# Refining a nanobody against a Mucispirillum phosphoglycolate phosphatase

A tyrosine is the landmark of this site on phosphoglycolate phosphatase from Mucispirillum. It sits in a helix beside a phenylalanine, with an asparagine just beyond the helix end and a loop rich in acidic residues nearby. The binder is a 120-residue nanobody (VHH). Every structure here is modelled, and every statement about binding rests on a computed assessment of the interface, not a measurement.

Target sequence: MKKNKIAYTITIILIGVKYMRQIRAVIYDCDGVIVNSDNAIISYYSWLAEKSGVEIPDWSDEKFKRIVLSYTEDGIVDVISKGSHVIKDRIYKIIRTEQYKSGFEDIILEETLPAALDLLKEKGIFIAVDTNRGHSLSDLLTYFNIREYFSCLITSRDVENPKPSPEGVYKICSYYNIEPKNVLFLGDSMTDYMAAKQSGAFFLSYKNHLHSAPIINDHKDIIKYLY

Starting nanobody: QVQLQESGGGLVQPGGSLRLSCAASGSTSDILALGWYRQDPGKGRELVALINKRGRPQYAGSVKGRFTISRDNAKNTVYLEMSSLKPEDTAVYYCNAVVRDESGTLEPFWGQGTQVTVSS

In silico complex, binder last:
Amino acid sequence: MKKNKIAYTITIILIGVKYMRQIRAVIYDCDGVIVNSDNAIISYYSWLAEKSGVEIPDWSDEKFKRIVLSYTEDGIVDVISKGSHVIKDRIYKIIRTEQYKSGFEDIILEETLPAALDLLKEKGIFIAVDTNRGHSLSDLLTYFNIREYFSCLITSRDVENPKPSPEGVYKICSYYNIEPKNVLFLGDSMTDYMAAKQSGAFFLSYKNHLHSAPIINDHKDIIKYLY
Amino acid sequence: QVQLQESGGGLVQPGGSLRLSCAASGSTSDILALGWYRQDPGKGRELVALINKRGRPQYAGSVKGRFTISRDNAKNTVYLEMSSLKPEDTAVYYCNAVVRDESGTLEPFWGQGTQVTVSS
């Protein structure tokens, strides 16, 4: 009698766990998820345009801003240069040779993120980043004292094809020796959504309404999606 | 290379106030941020407040409007003014400095901690 009830209960628990996909790793986007960096990105590329002798983009255009802020550095440079190879070469020379001195002061840490990272670490879940940032990711995470939570960082410099390509997800999965079906991707943009969907990772949206995706507004709510 | 010395902790009744101080010494020429973290036994350190070298603060949501961080760059000292203290503010408070070293690498430094206890 008791053995049969215990076996039935164990079976129901195992079925429930299987249907919840058994999350082993969480992949975070950085900008718009870990930090709010809109003003810092705008300040940097406004400085870069001015330094390059080109018109500063109209950042008051919200549609333009939203689209362009989702691009890699190379994508934003393509927009600023308006397709001119001469201007693009000038911009990249400035990037290589000039120091932009106000990188982190306009960046705000998402205030519920550290508590969520503690919860994931406590559960033994791997924590990674897949970002279209080109550089500065490790420094940014160190600046906010959260670097030690992340065991795998993929930037646009670590892939041949950045998001929306799933390449970053595959590299993270290879690093942890896991499959994309065991990954929860937390992002805020269509490029994140597409990278997750193409790889087979489960996608969760942070604050933004992305058509069919579930949404969280507090990082701690990620725990509802780990099973 | 950077040493941090906290002071100002103690026992206080709910609704009370405390002022924490942290003096930085050693290789302090490029401190990018100073801040306060707090920790309950067996848990990770929680950000309380951060102030960058331009004097712009950031606060945890649980302390906004009650705590004020400030920085004296001449003395390399950071202060945390705590008011309207609650029992859940009870913790060890750690000072933190994020420093850029000679190679350009960012490195965090921590104080030994100071106990804040809020109870009747």

Residues are numbered sequentially along each chain, without an antibody numbering scheme. In the starting model, the target's tyrosine, Y143, meets the nanobody's L32 and A33 from CDR1 and V98 and L106 from CDR3. The neighboring target residue F144 lies against the nanobody's L50, while target N145 hydrogen bonds with the nanobody's Y37 and N96. CDR2 faces the acidic loop containing target E105 and D106.

All substitutions are in the nanobody. Each design is compared with the baseline, the best design up to that point, and its substitutions are kept only if it improves on that baseline.

## CDR1 and the tyrosine

The first design, L32K/P108F, gives a large predicted loss. In the baseline, L32 rests against target Y143, and P108 in CDR3 only grazes target T142 and N145. The variant cannot be placed on the target with confidence, so there are no new contacts to inspect. Lysine brings a charge next to an aromatic ring, and phenylalanine replaces a compact, rigid residue with a bulky one. Either could be responsible, and neither is kept.

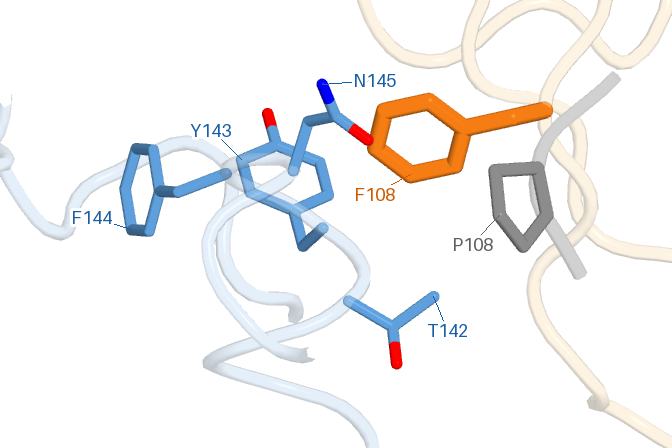
P108F is shown near target T142, Y143, F144 and N145, with the old side chain in gray, the new one in orange and target residues in blue. Only one of the repeated predictions is pictured each time, with dashes for its possible hydrogen bonds; some don't hold up in repeat predictions, and the text doesn't count them.

L32F on its own is predicted to bind more weakly. Phenylalanine lies against target Y143 just as leucine does, so the contacts do not explain the loss. Pairing aromatic rings can be favorable, but it requires suitable spacing and angles, and this position may suit a slimmer, more flexible side chain. The baseline keeps L32.

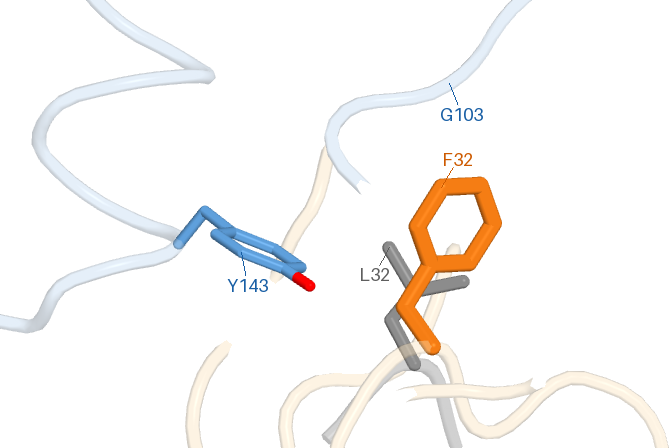
L32F is shown with target G103 and Y143.

L34M is predicted to be neutral. Although position 34 is in CDR1, neither leucine nor methionine makes a persistent contact with the target. Exchanging hydrophobic residues of similar size probably leaves the binding surface much as it was, and the substitution is not retained.

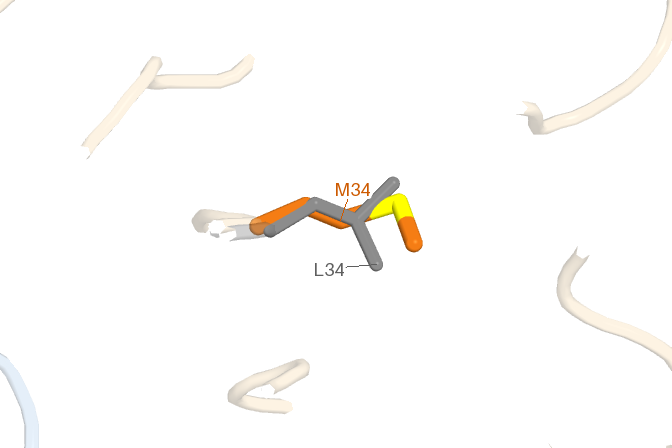
L34M is shown with no target residue near enough to be drawn.

With L32Q/T105S, the result is a predicted gain. Glutamine keeps the contact with target Y143 while offering a polar, uncharged tip. In CDR3, S105 brushes target D139, whereas threonine had no lasting contact.

The nanobody's K53 also now lies against target E105 and forms a salt bridge with it, and the backbone of its L106 hydrogen bonds to target D139. These additions suggest that the loops settle differently against the target's acidic groups, though the benefit cannot be assigned to either substitution alone. L32Q/T105S becomes the baseline.

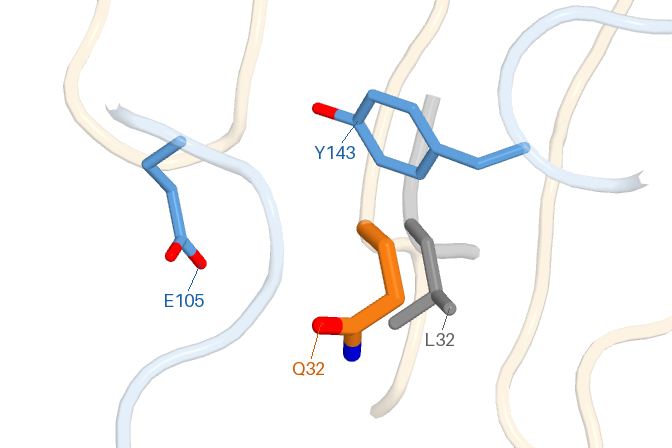
L32Q is shown with target E105 and Y143.

## The end of the helix, from Y143 to N145

N96S, at the base of CDR3, is predicted to be strongly deleterious. N96 hydrogen bonds to target N145, but S96 makes no sustained contact with the target. Serine is shorter than asparagine, and in this pose its hydroxyl apparently cannot reach the same partner. The baseline retains N96.

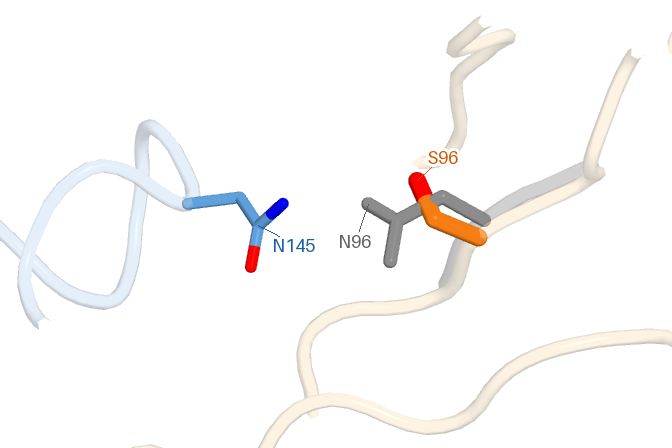
N96S is shown with target N145.

The A33I/P57A design is predicted to bind more tightly. Isoleucine contacts target Y143, as alanine did, but has more nonpolar surface to offer the ring. Position 57 in CDR2 stays clear of the target with either residue, although removing a proline can loosen the backbone.

Next to it, the nanobody's Q58 gains a contact with target L109 and loses its hydrogen bond to the backbone of target I107. In CDR3, the L106 backbone bond to target D139 and the P108 contact with target T142 disappear. Better nonpolar packing may outweigh these losses, but the two substitutions are not separated. Both join the baseline.

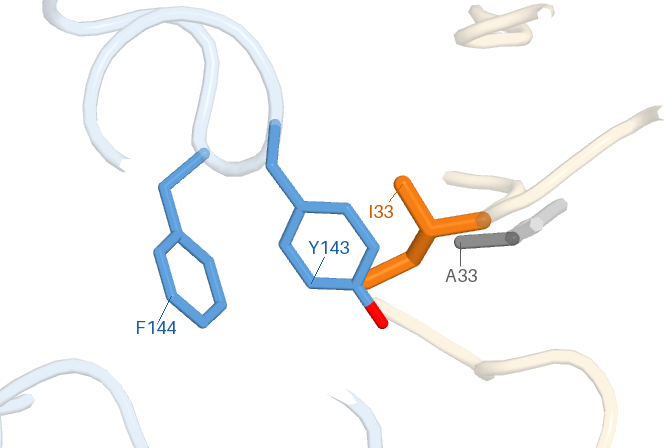
A33I is shown with target Y143 and F144.

N96S is now tested on this new baseline, and it is predicted to be beneficial. This time serine preserves the hydrogen bond to target N145. The nanobody's I33 extends its contact to target F144, while in the framework Y37 meets target P114 and Q39 hydrogen bonds to target D118. In exchange, Y37 gives up its hydrogen bond and packing with N145, and K53 no longer lies closely against target E105.

The two backgrounds for N96S differ only by A33I/P57A. A reasonable inference is that this pair lets the nanobody sit where the shorter side chain can reach N145. A substitution's effect can therefore reverse when the residues around it change. S96 is carried forward.

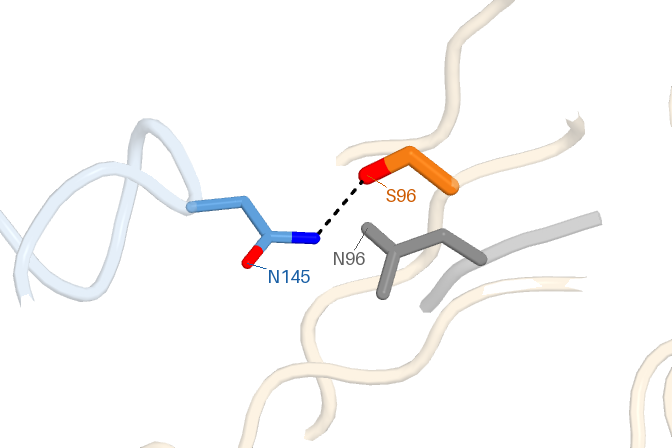
N96S is shown with target N145 in the design carrying A33I/P57A.

## CDR2 and the interface margins

For R56N/E107S, the prediction is essentially unchanged. R56 in CDR2 forms a salt bridge with target D106, whereas asparagine only skims target E105. Position 107 in CDR3 makes glancing contact with target T142 as either glutamate or serine. The nanobody's Q39 bond to target D118 and its P108 contact with target T142 are also lost.

Salt bridges near solvent compete with water and often contribute less than their appearance suggests, which may be the case here. Removing the negative charge at position 107 could also offset a cost. The baseline stays as it is.

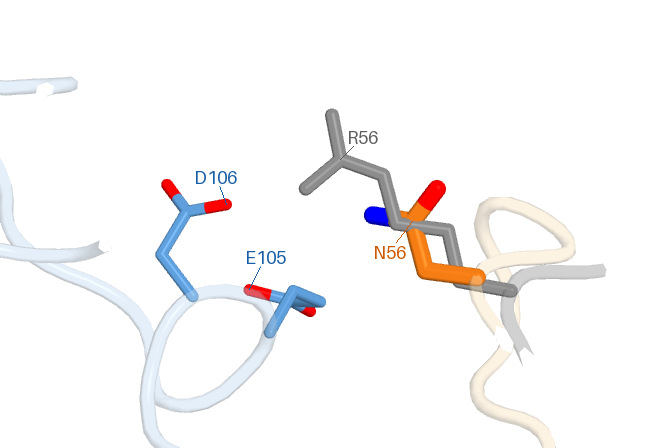
R56N is shown with target E105 and D106.

I33S/Y59F brings a predicted loss. Serine still touches target Y143 but no longer reaches F144, and position 59 in CDR2 remains at the fringe of target E111 with or without its hydroxyl. The nanobody's W110 gains a hydrogen bond to target N145, while Q39 loses its bond to target D118 and L50 loses contact with target L109.

A small polar residue is plausibly a poorer partner than isoleucine for this aromatic surface, although Y59F may contribute too. Neither substitution is kept.

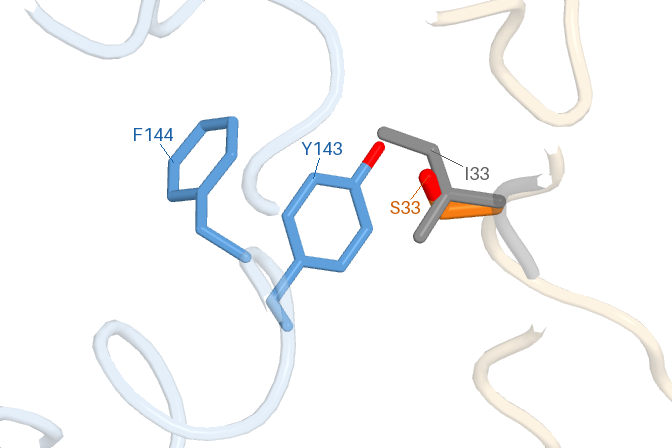
I33S is shown with target Y143 and F144.

Combining L34M/E107S makes no appreciable predicted difference. Position 34 remains out of contact, and S107 grazes target T142 as glutamate did. The nanobody's Q39 again loses its hydrogen bond to target D118, which suggests that this bond is dispensable. The baseline is unchanged.

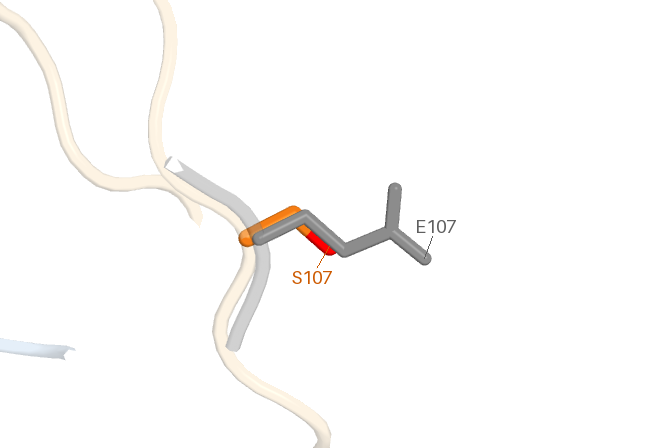
E107S is shown with no target residue close enough to appear.

## CDR1 and CDR3 along the helix

I33V/V98W is predicted to bind much more weakly. In the baseline, I33 covers target Y143 and F144, and V98 in CDR3 sits against target T142 and Y143. The variant yields no reliable bound arrangement. Valine trims only one carbon from isoleucine, whereas tryptophan adds a large double ring close to the helix. Crowding at position 98 is thus a likely explanation, though an unconfirmed one. The pair is discarded.

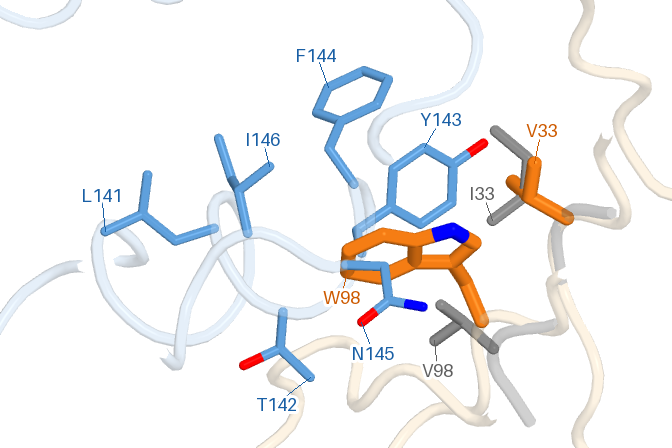
I33V/V98W is laid onto the baseline's pose beside target residues L141 to I146, including T142, Y143 and F144.

S29F/Q32L is predicted to be neutral. Position 29 in CDR1 does not engage the target as serine or phenylalanine, and the restored L32 lies against target Y143 as glutamine does. Unless S29F masks a difference, leucine and glutamine serve about equally well here, which cautions against crediting Q32 alone for the earlier predicted gain. S29 and Q32 remain.

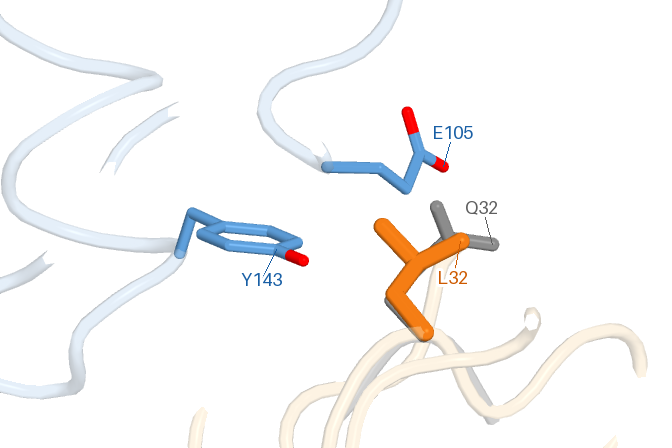
Q32L is shown with target E105 and Y143.

The I33V/F109M design is predicted to bind about as well as the baseline. Valine keeps the contact with target Y143 but loses F144, and position 109 in CDR3 only brushes target N145 before and after.

Since valine is tolerated here, V98W becomes the stronger suspect in I33V/V98W. Losing the F144 contact also seems insufficient to explain the I33S/Y59F result, where serine's polarity or smaller size may matter more. Neither substitution is adopted.

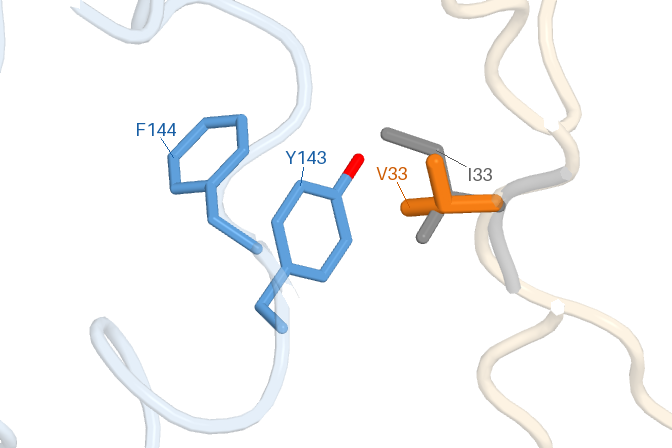
I33V is shown with target Y143 and F144.

A large predicted loss follows from L106Q/P108H, both in CDR3. L106 spans target D139, T142 and Y143. Glutamine keeps T142 and hydrogen bonds to the backbone of D139, but lets go of Y143. P108 lies against target T142 and N145, while histidine leaves T142 and both contacts and hydrogen bonds to N145. The nanobody also loses the bonds from S96 to target N145 and from Q39 to target D118.

The new hydrogen bonds apparently do not repay the lost nonpolar packing, and histidine may displace S96 as the partner of N145. The individual costs are unknown, and both substitutions are dropped.

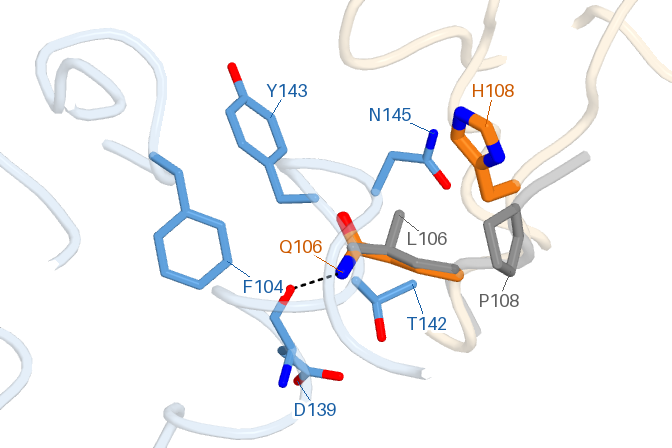
L106Q/P108H is shown with target F104, D139, T142, Y143 and N145.

A97S leaves predicted binding about where it was. This CDR3 position has only a marginal contact with target N145, and the added hydroxyl makes no new bond to the target. The baseline keeps A97.

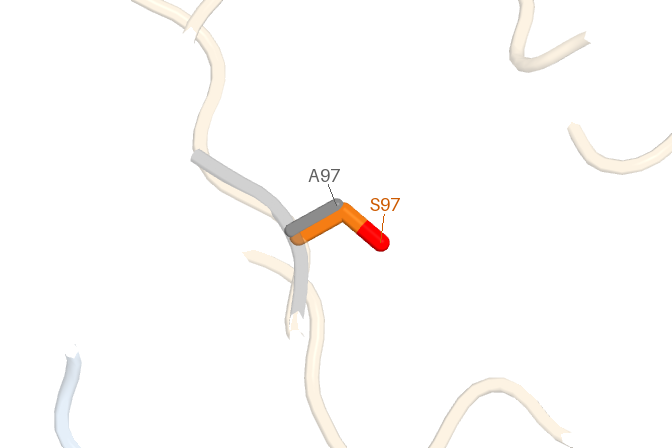
A97S is shown with no target residue within drawing range.

## The whole interface

The best design carries L32Q/A33I/P57A/N96S/T105S. It shows a large predicted gain over the starting nanobody, and its interface is modelled with confidence.

Final nanobody: QVQLQESGGGLVQPGGSLRLSCAASGSTSDIQILGWYRQDPGKGRELVALINKRGRAQYAGSVKGRFTISRDNAKNTVYLEMSSLKPEDTAVYYCSAVVRDESGSLEPFWGQGTQVTVSS

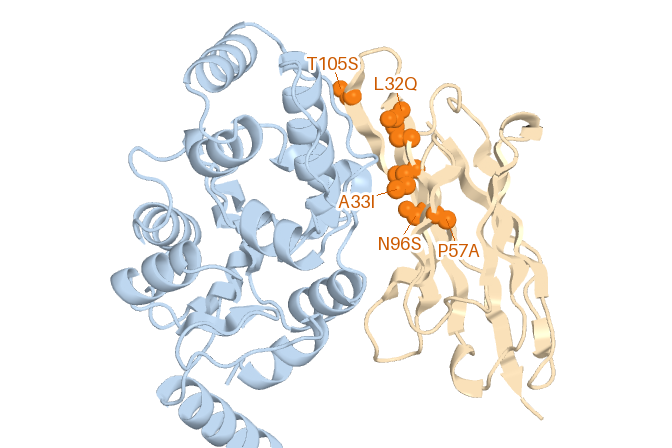
The final complex is shown with the target in pale blue, the nanobody in pale orange and the side chains that differ from the start as orange spheres.

The predictions favor a close fit of mostly aliphatic side chains around target T142, Y143 and F144. On the nanobody, this means glutamine or leucine at 32, isoleucine or valine at 33, and retention of V98, L106 and P108, with L50 against target L109 and F144. They also favor a hydrogen bond from position 96 to target N145, supplied by asparagine without A33I/P57A and better by serine with that pair.

Around this center, the nanobody's N52, R54 and R56 meet target E105 and D106, Q58 bonds to the backbone of target L109, and the framework reaches target E111, P114, A115 and D118. The R56 salt bridge and the Q39 hydrogen bond appear dispensable, and the substitutions tried at 29, 34, 97, 107 and 109 bring no predicted benefit.

The predictions disfavor phenylalanine at 32 and, on the evidence of paired substitutions, caution against lysine at 32, serine at 33, bulky rings at 98 or 108, and glutamine at 106. Above all, they favor preserving the packing around target Y143 together with the bond to N145, even when a substitution offers new hydrogen bonds in exchange.